Tuning a minibinder against a PilZ protein

A tryptophan on a beta strand is the most distinctive residue of this site on the type IV pilus assembly protein PilZ from Alteromonadales. Facing it is a helical minibinder of 75 residues. All the structures and binding effects discussed here are computed, and none has been measured.

Target sequence: MVTLEVQFDSLAQLFRAYMPFVRHGGLFFVSSHEYQLGDWVEARYRLPESAEWHEFGGKVVWINPLGSQGGRPPGVGIAFGDEQNPHKPRIEQLLADQLGSNQLTSTM

Starting binder: STPEDREGVRLFDQLKSHPEEFANIDGAVRKLRKILKLASPKNRRRFLKKLKFMAEYMFDEAKKKVLGLVKEVEQ

Predicted complex (target, then binder):
């Protein structure tokens, strides 16, 4: 059952949600629901200018708690599954093509 | 709880609300070192446990630096 979702309206929004420092990539989802590190969640996202929802399951690897300062809404980062996942290369290619930079890709 | 410990908790939560800061891993580690110095022994142990978990999902350079900090503090 999908419990987190986001529709990205712009590449800037996608860039802010994408977590390139996570080994297999990951996405940040806004949510006021309480999660624990390691929780398994089902999520989906829609890329800018696309009608397709991409579904994935992953573990919570990042938590921005309620009441945080800095103007960022609370939420969680969900890691993509493994090195062969389709989400990391899809997102990194899209961001590289639109921004003209390969700095968003792995440095290893 | 002491004022220092409460400040450590606040700063840890604030850092977690800005995951983009971990794109600059040296800066993030510097902030984490300050946080861990301020925290009580009980909270320090809690934060280190969370950092160990999070580091396992980080890219190799970030993982190495975060786990290095954890090892340094656990001494």
């Amino acid at each position: 059952m999908v419990t987190l979702e986001v529709q990205f309206d712009s590449l800037a929004q996608l860039f802010r949600a994408y977590m390139p420092f996570v080994r297999h990539g990951g996405l940040f989802f806004v949510s006021s629901h309480e999660y624990q590190l390691g929780d398994w969640v089902e999520a989906r996202y829609r890329l800018p200018e696309s009608a397709e929802w991409h579904e994935f399951g992953g573990k919570v690897v990042w938590i921005n708690p309620l009441g945080s300062q800095g103007g960022r809404p609370p939420g969680v980062g969900i890691a993509f599954g493994d090195e062969q996942n389709p989400h990391k290369p899809r997102i990194e290619q899209l961001l590289a093509d639109q921004l003209g930079s390969n700095q968003l890709t792995s440095t290893m | 709880s002491t004022p220092e410990d409460r400040e450590g908790v606040r700063l840890f939560d604030q850092l977690k609300s800005h995951p983009e800061e971990f794109a600059n891993i040296d800066g993030a580690v510097r902030k984490l070192r300050k946080i861990l110095k301020l925290a009580s022994p009980k909270n320090r142990r809690r934060f280190l446990k969370k950092l160990k978990f999070m580091a396992e999902y980080m890219f190799d350079e970030a993982k190495k630096k975060v786990l290095g900090l954890v090892k340094e503090v656990e001494q």

That tryptophan is target W62. In the starting model, binder P19, F22 and M54 lie against it, while binder Y57 and F59 make backbone hydrogen bonds to R23 and F21 in a target loop. Each round mutates the best design so far and is compared with it.

1. The P19->M variant is predicted to bind less tightly than the starting design. Binder P19, in helix 2, nestles against target F21 and W62, and with methionine there the binder cannot be placed reliably. The compact proline ring probably suits these aromatics better than a long, flexible chain, and it may also help set the start of the helix. P19 stays.

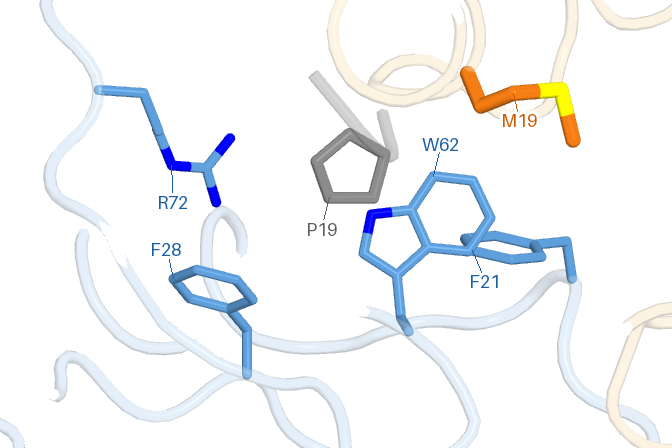
P19->M laid onto the earlier design's pose, with the old side chain in gray, the new one in orange, and target F21, F28, W62 and R72 in blue. Only one of the repeated predictions is pictured each time, with dashes for its possible hydrogen bonds; a bond that most other predictions lack is treated as absent in the text.

2. Once S17->Q is in place, the binder is expected to bind more loosely. The serine, in helix 1, hydrogen bonds to the backbone of target Q69, whereas the variant gives no dependable model of the complex. Glutamine may be too long to make that bond in this version of the interface. The mutation is dropped.

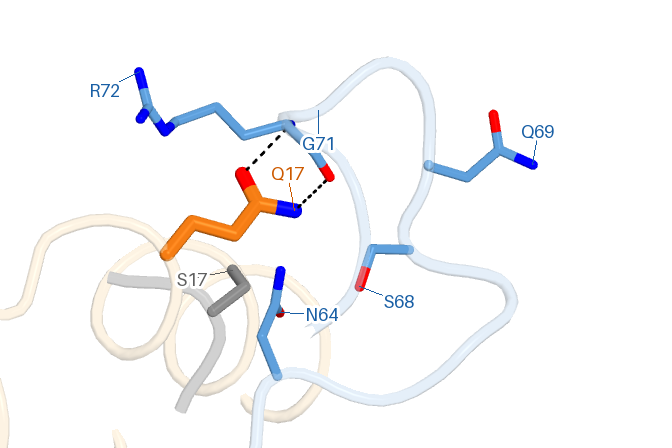
S17->Q beside target N64, S68, Q69, G71 and R72.

3. For F59->L with D60->I, the prediction is little change in affinity. Binder F59, in a loop, touches target F21 and M108; leucine touches F21 and R23 and keeps the backbone bond to F21. In helix 5, D60 gives up its salt bridge to target R23, and isoleucine finds no lasting partner. Binder S17 also gains a hydrogen bond to the backbone of target G70. Neither the ring nor the salt bridge looks essential, though opposing effects could cancel. Neither mutation is kept.

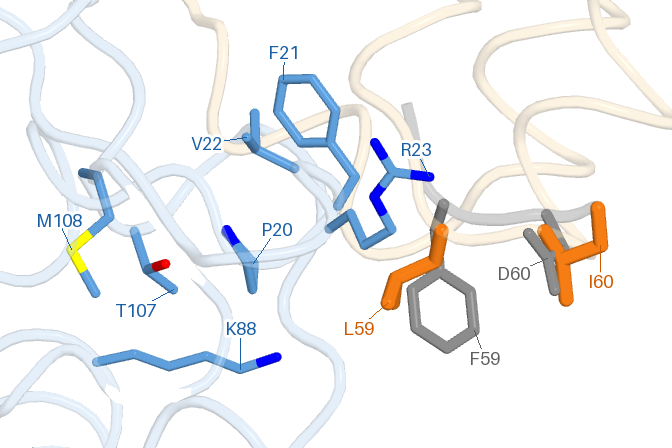
F59->L and D60->I with target residues including F21, R23 and M108.

4. The Y57->R variant is predicted to bind far less tightly than the best design so far. Binder Y57, in helix 4, rests on target V61 and A79 while its backbone pairs with target R23. The arginine variant has no trustworthy binding geometry. A likely reason is that it brings a charge onto a nonpolar patch that suits an aromatic ring. Y57 stays.

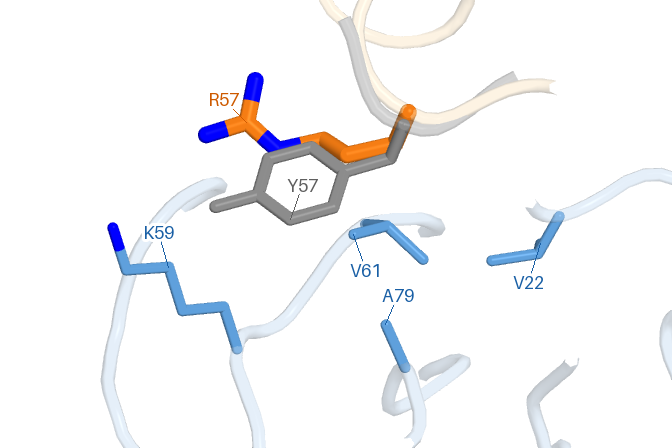
Y57->R among target V22, K59, V61 and A79.

5. With D13->E and M54->H in place, modelled binding is looser. Beforehand, binder D13 in helix 1 touches target P65, and M54 in helix 4 lies against target L37 and W62. Afterward, the placement is too uncertain to read contacts from. A polar histidine may be a poor match for that hydrophobic surface, but the two mutations cannot be judged separately. Both are dropped.

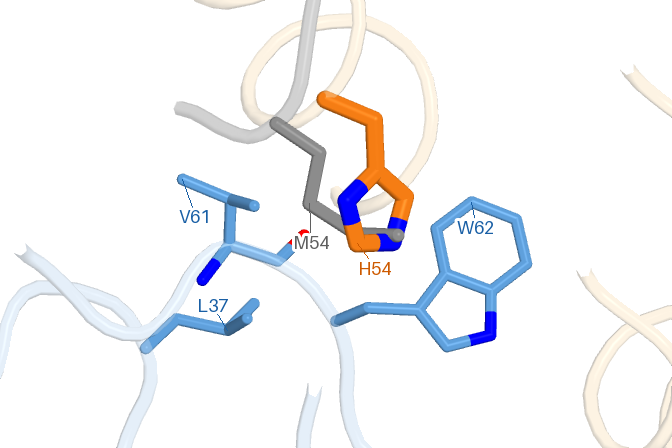
M54->H next to target L37, V61 and W62.

6. For F59->T, the prediction points to a gain in affinity. Threonine keeps the backbone bond and packing with target F21 but loses the contact with M108. Elsewhere, binder P19 picks up target F28, and binder Y57 reaches target K59. Phenylalanine, leucine and threonine all make the same backbone bond, so the benefit may come from a small, beta-branched residue letting its neighbors settle better. T59 is carried forward.

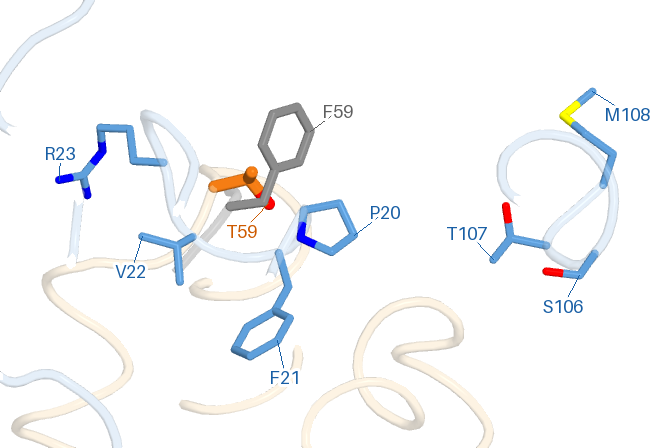
F59->T with target P20, F21, V22, R23 and M108 among the residues drawn.

7. The variant carrying R10->E and S17->T is predicted to bind much less tightly than the best design so far. Both positions are in helix 1. Binder R10 leans on target Q69, while glutamate holds no consistent contact. S17 packs against target G70 and bonds to its backbone, while threonine makes a backbone hydrogen bond to target N64 instead. Binder M54 also loses target L37. A weaker hold on the target's Q69 and G70 loop may be responsible, although neither mutation is isolated. Both are discarded.

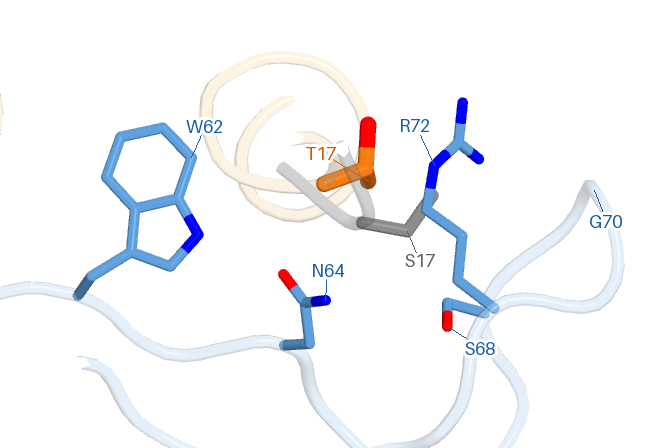
S17->T near target W62, N64, S68, G70 and R72.

8. Once F53->E is made, the binder is expected to bind far more tightly. The phenylalanine, in helix 4, covers target L37 and G38, whereas glutamate only grazes L37. Binder A23 gains target P20, but binder M54 loses target L37 and binder Y57 loses target K59. These contacts do not readily explain so large a gain. Perhaps the bulky ring hinders seating, and a polar residue is more comfortable at this edge. E53 is carried forward.

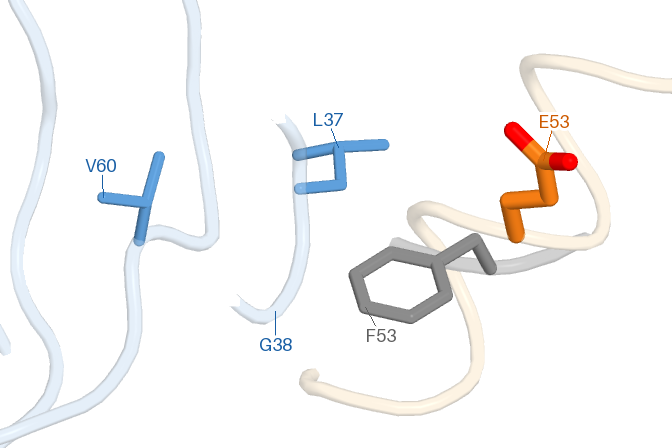
F53->E opposite target L37, G38 and V60.

9. For F22->Y with M58->W, the prediction is a large loss of affinity. Binder F22, in helix 2, touches both target F21 and W62, but tyrosine retains only F21. At loop position 58, tryptophan keeps methionine's contact with target F21 and adds target V22 and a backbone bond to R23. The whole binder shifts, and its K63 is no longer near the like charge of target R23. Extra bulk may push the binder out of position despite those apparent gains, and either mutation could be the cause. Neither is kept.

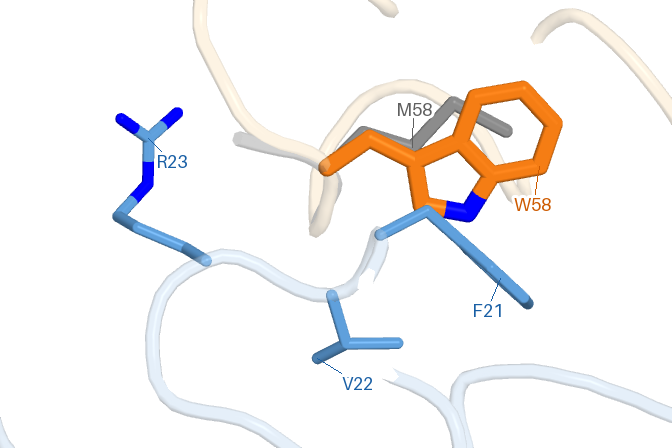
M58->W against target F21, V22 and R23.

10. The variant with K16->M and E53->N is predicted to bind more tightly than the best design so far. In helix 1, methionine preserves lysine's backbone hydrogen bond to target W62 and adds packing against it. Asparagine at 53 just brushes target L37, as glutamate does. A nonpolar chain on the tryptophan is the more visible explanation, but the credit belongs to the pair. Both are carried forward.

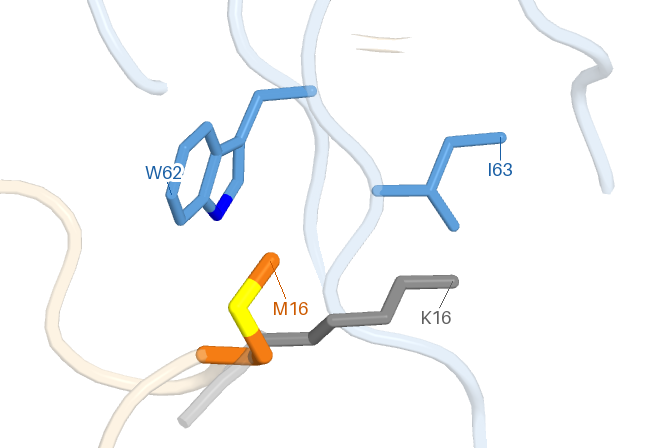
K16->M beside target W62 and I63.

11. With R10->T in place, the binder is expected to bind much as before. Arginine and threonine both make only glancing contact with target Q69, so there seems to be little at stake at this helix 1 position in the current design. R10 stays.

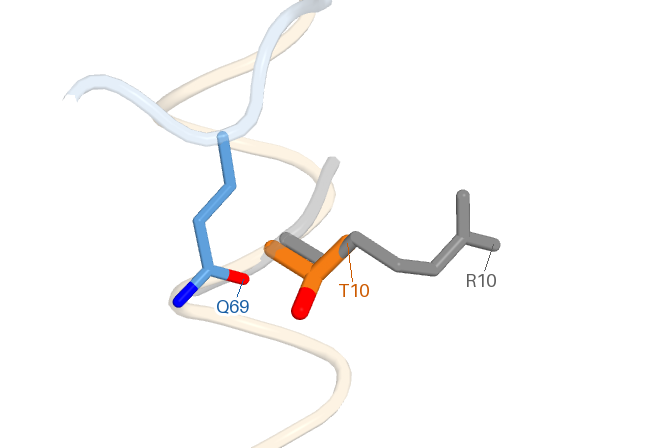
R10->T near target Q69.

12. For M54->Y, the prediction is a gain in affinity. At this stage the helix 4 methionine touches only target W62. Tyrosine spans target L37 and W62 and hydrogen bonds to the backbone of I63. Binder D13 loses target Q69 and binder P19 loses target M19, apparently an affordable price. Tyrosine offers a broad ring with a polar tip, and the shorter histidine of round 5 may lack the surface and reach to do the same job. Y54 is carried forward.

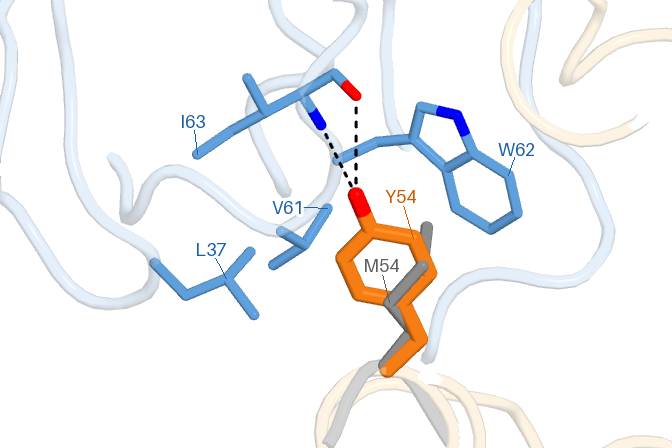
M54->Y with target L37, V61, W62 and I63.

13. The Q14->R variant is predicted to bind about as tightly as the best design so far. Either side chain lies against target G70 from helix 1, and the added charge finds no salt bridge, which fits the flat result. Q14 stays.

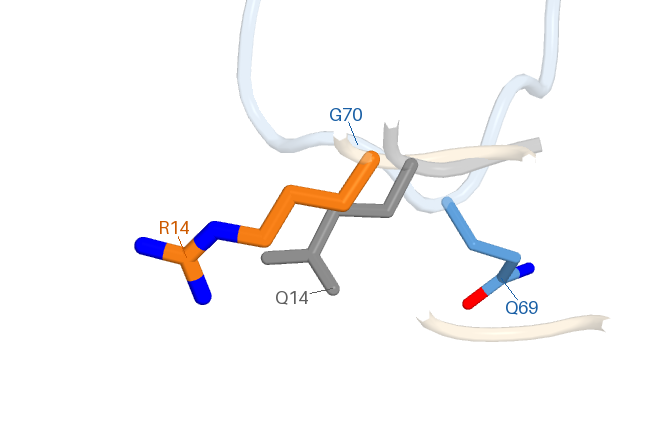
Q14->R alongside target Q69 and G70.

14. Once R10->H is made, computed binding is essentially unchanged. Neither arginine nor histidine keeps a regular contact with the target, again suggesting that this part of helix 1 is now peripheral. The mutation is not kept.

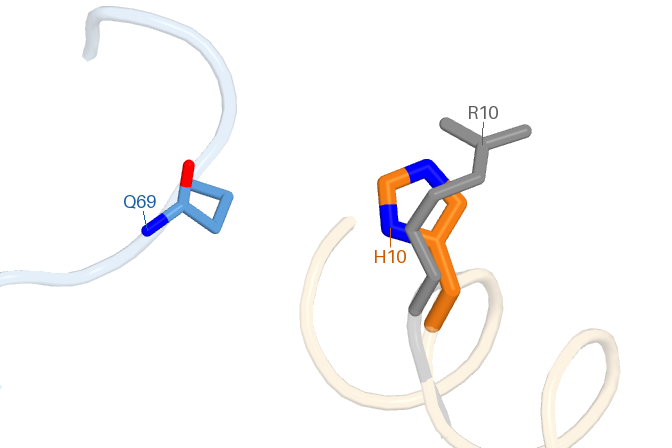
R10->H shown with target Q69.

15. For D13->T, the prediction is no real change in affinity. The helix 1 aspartate has no stable partner by now, and threonine only skims target Q69. Binder S17 gains a backbone bond to target N64 while binder Q14 loses target G70, possibly an even trade. D13 stays.

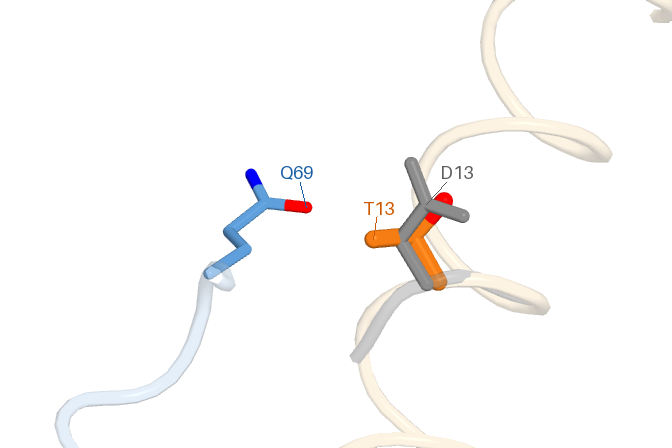
D13->T near target Q69.

16. The variant with S17->Q and Y57->F is predicted to bind about as tightly as the best design so far. Binder S17 now touches the target only lightly, and glutamine packs against target N64 and S68, while binder Q14 loses target G70. Unlike in round 2, the serine has no hydrogen bond to give up, which may be why glutamine is tolerated. At 57, phenylalanine reproduces tyrosine's packing on target L37 and V61 and its backbone pairing with R23, suggesting that the ring matters more than the hydroxyl. Neither mutation is kept.

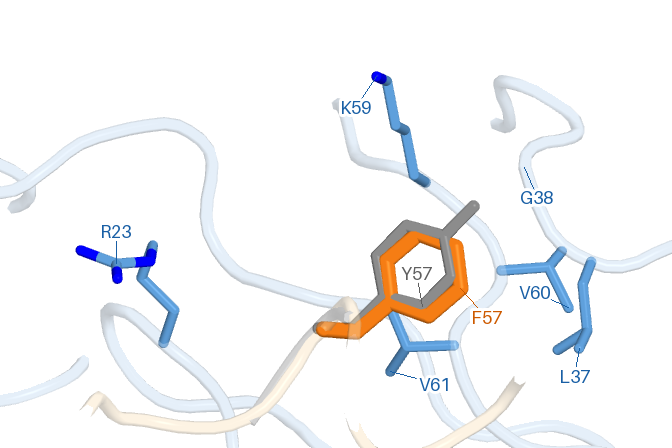
Y57->F among target R23, L37, G38, K59, V60 and V61.

17. With E20->D in place, the binder is expected to hold the target as before. From helix 2, both acids lie against target R16 and form a salt bridge with target R72, so the shorter chain appears to reach well enough. E20 stays.

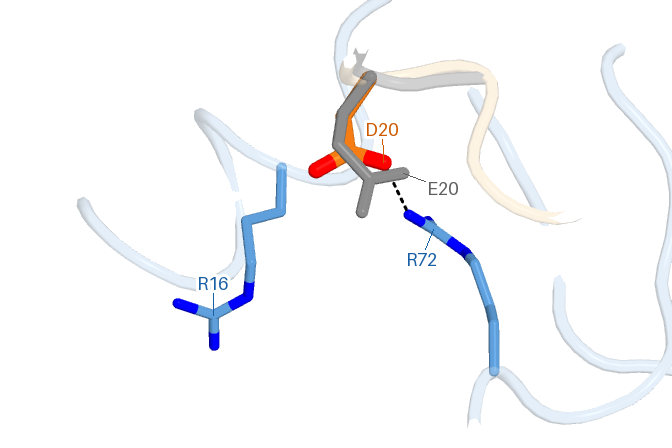
E20->D with target R16 and R72.

The best design overall is the one from round 12, which differs from the start by K16->M, F53->N, M54->Y and F59->T. It is predicted to bind far more tightly than the starting binder, and its interface is modelled with confidence.

Final binder: STPEDREGVRLFDQLMSHPEEFANIDGAVRKLRKILKLASPKNRRRFLKKLKNYAEYMTDEAKKKVLGLVKEVEQ

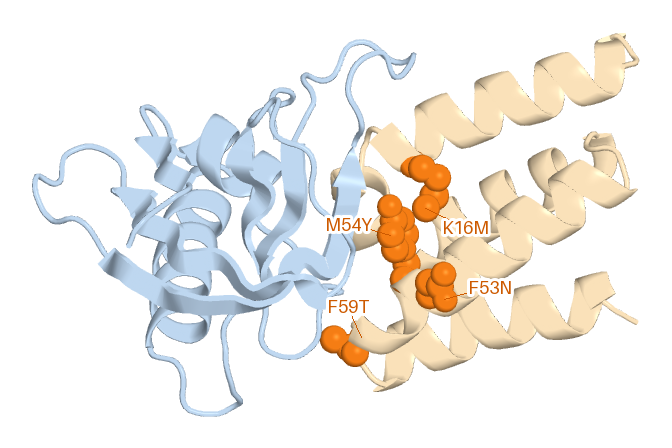
The whole final complex, with the target in pale blue, the binder in pale orange, and the side chains that differ from the start as orange spheres.

For this target, the predictions favor close-fitting, largely nonpolar cover over its W62 and F21. On the binder, that means proline at 19 and phenylalanine at 22, plus a tyrosine at 54 that can also bond to the backbone of target I63. Methionine at 16 adds to that cover, although its benefit is seen only together with asparagine at 53.

Binder residues 56 to 59 hold target F21 and R23 through backbone hydrogen bonds, and here the models prefer an aromatic ring at 57 and a small threonine at 59. Binder position 53 does better with a polar side chain than with phenylalanine, and either acid at 20 pairs with target R72. The single mutations tried at binder positions 10, 13 and 14 make little predicted difference.

The predictions argue against arginine at binder position 57, methionine at 19, and replacing S17 while it hydrogen bonds to the target loop. They also disfavor enlarging 22 and 58 together, and the pairings of E13 with H54 and E10 with T17, though in each case the responsible mutation is unresolved.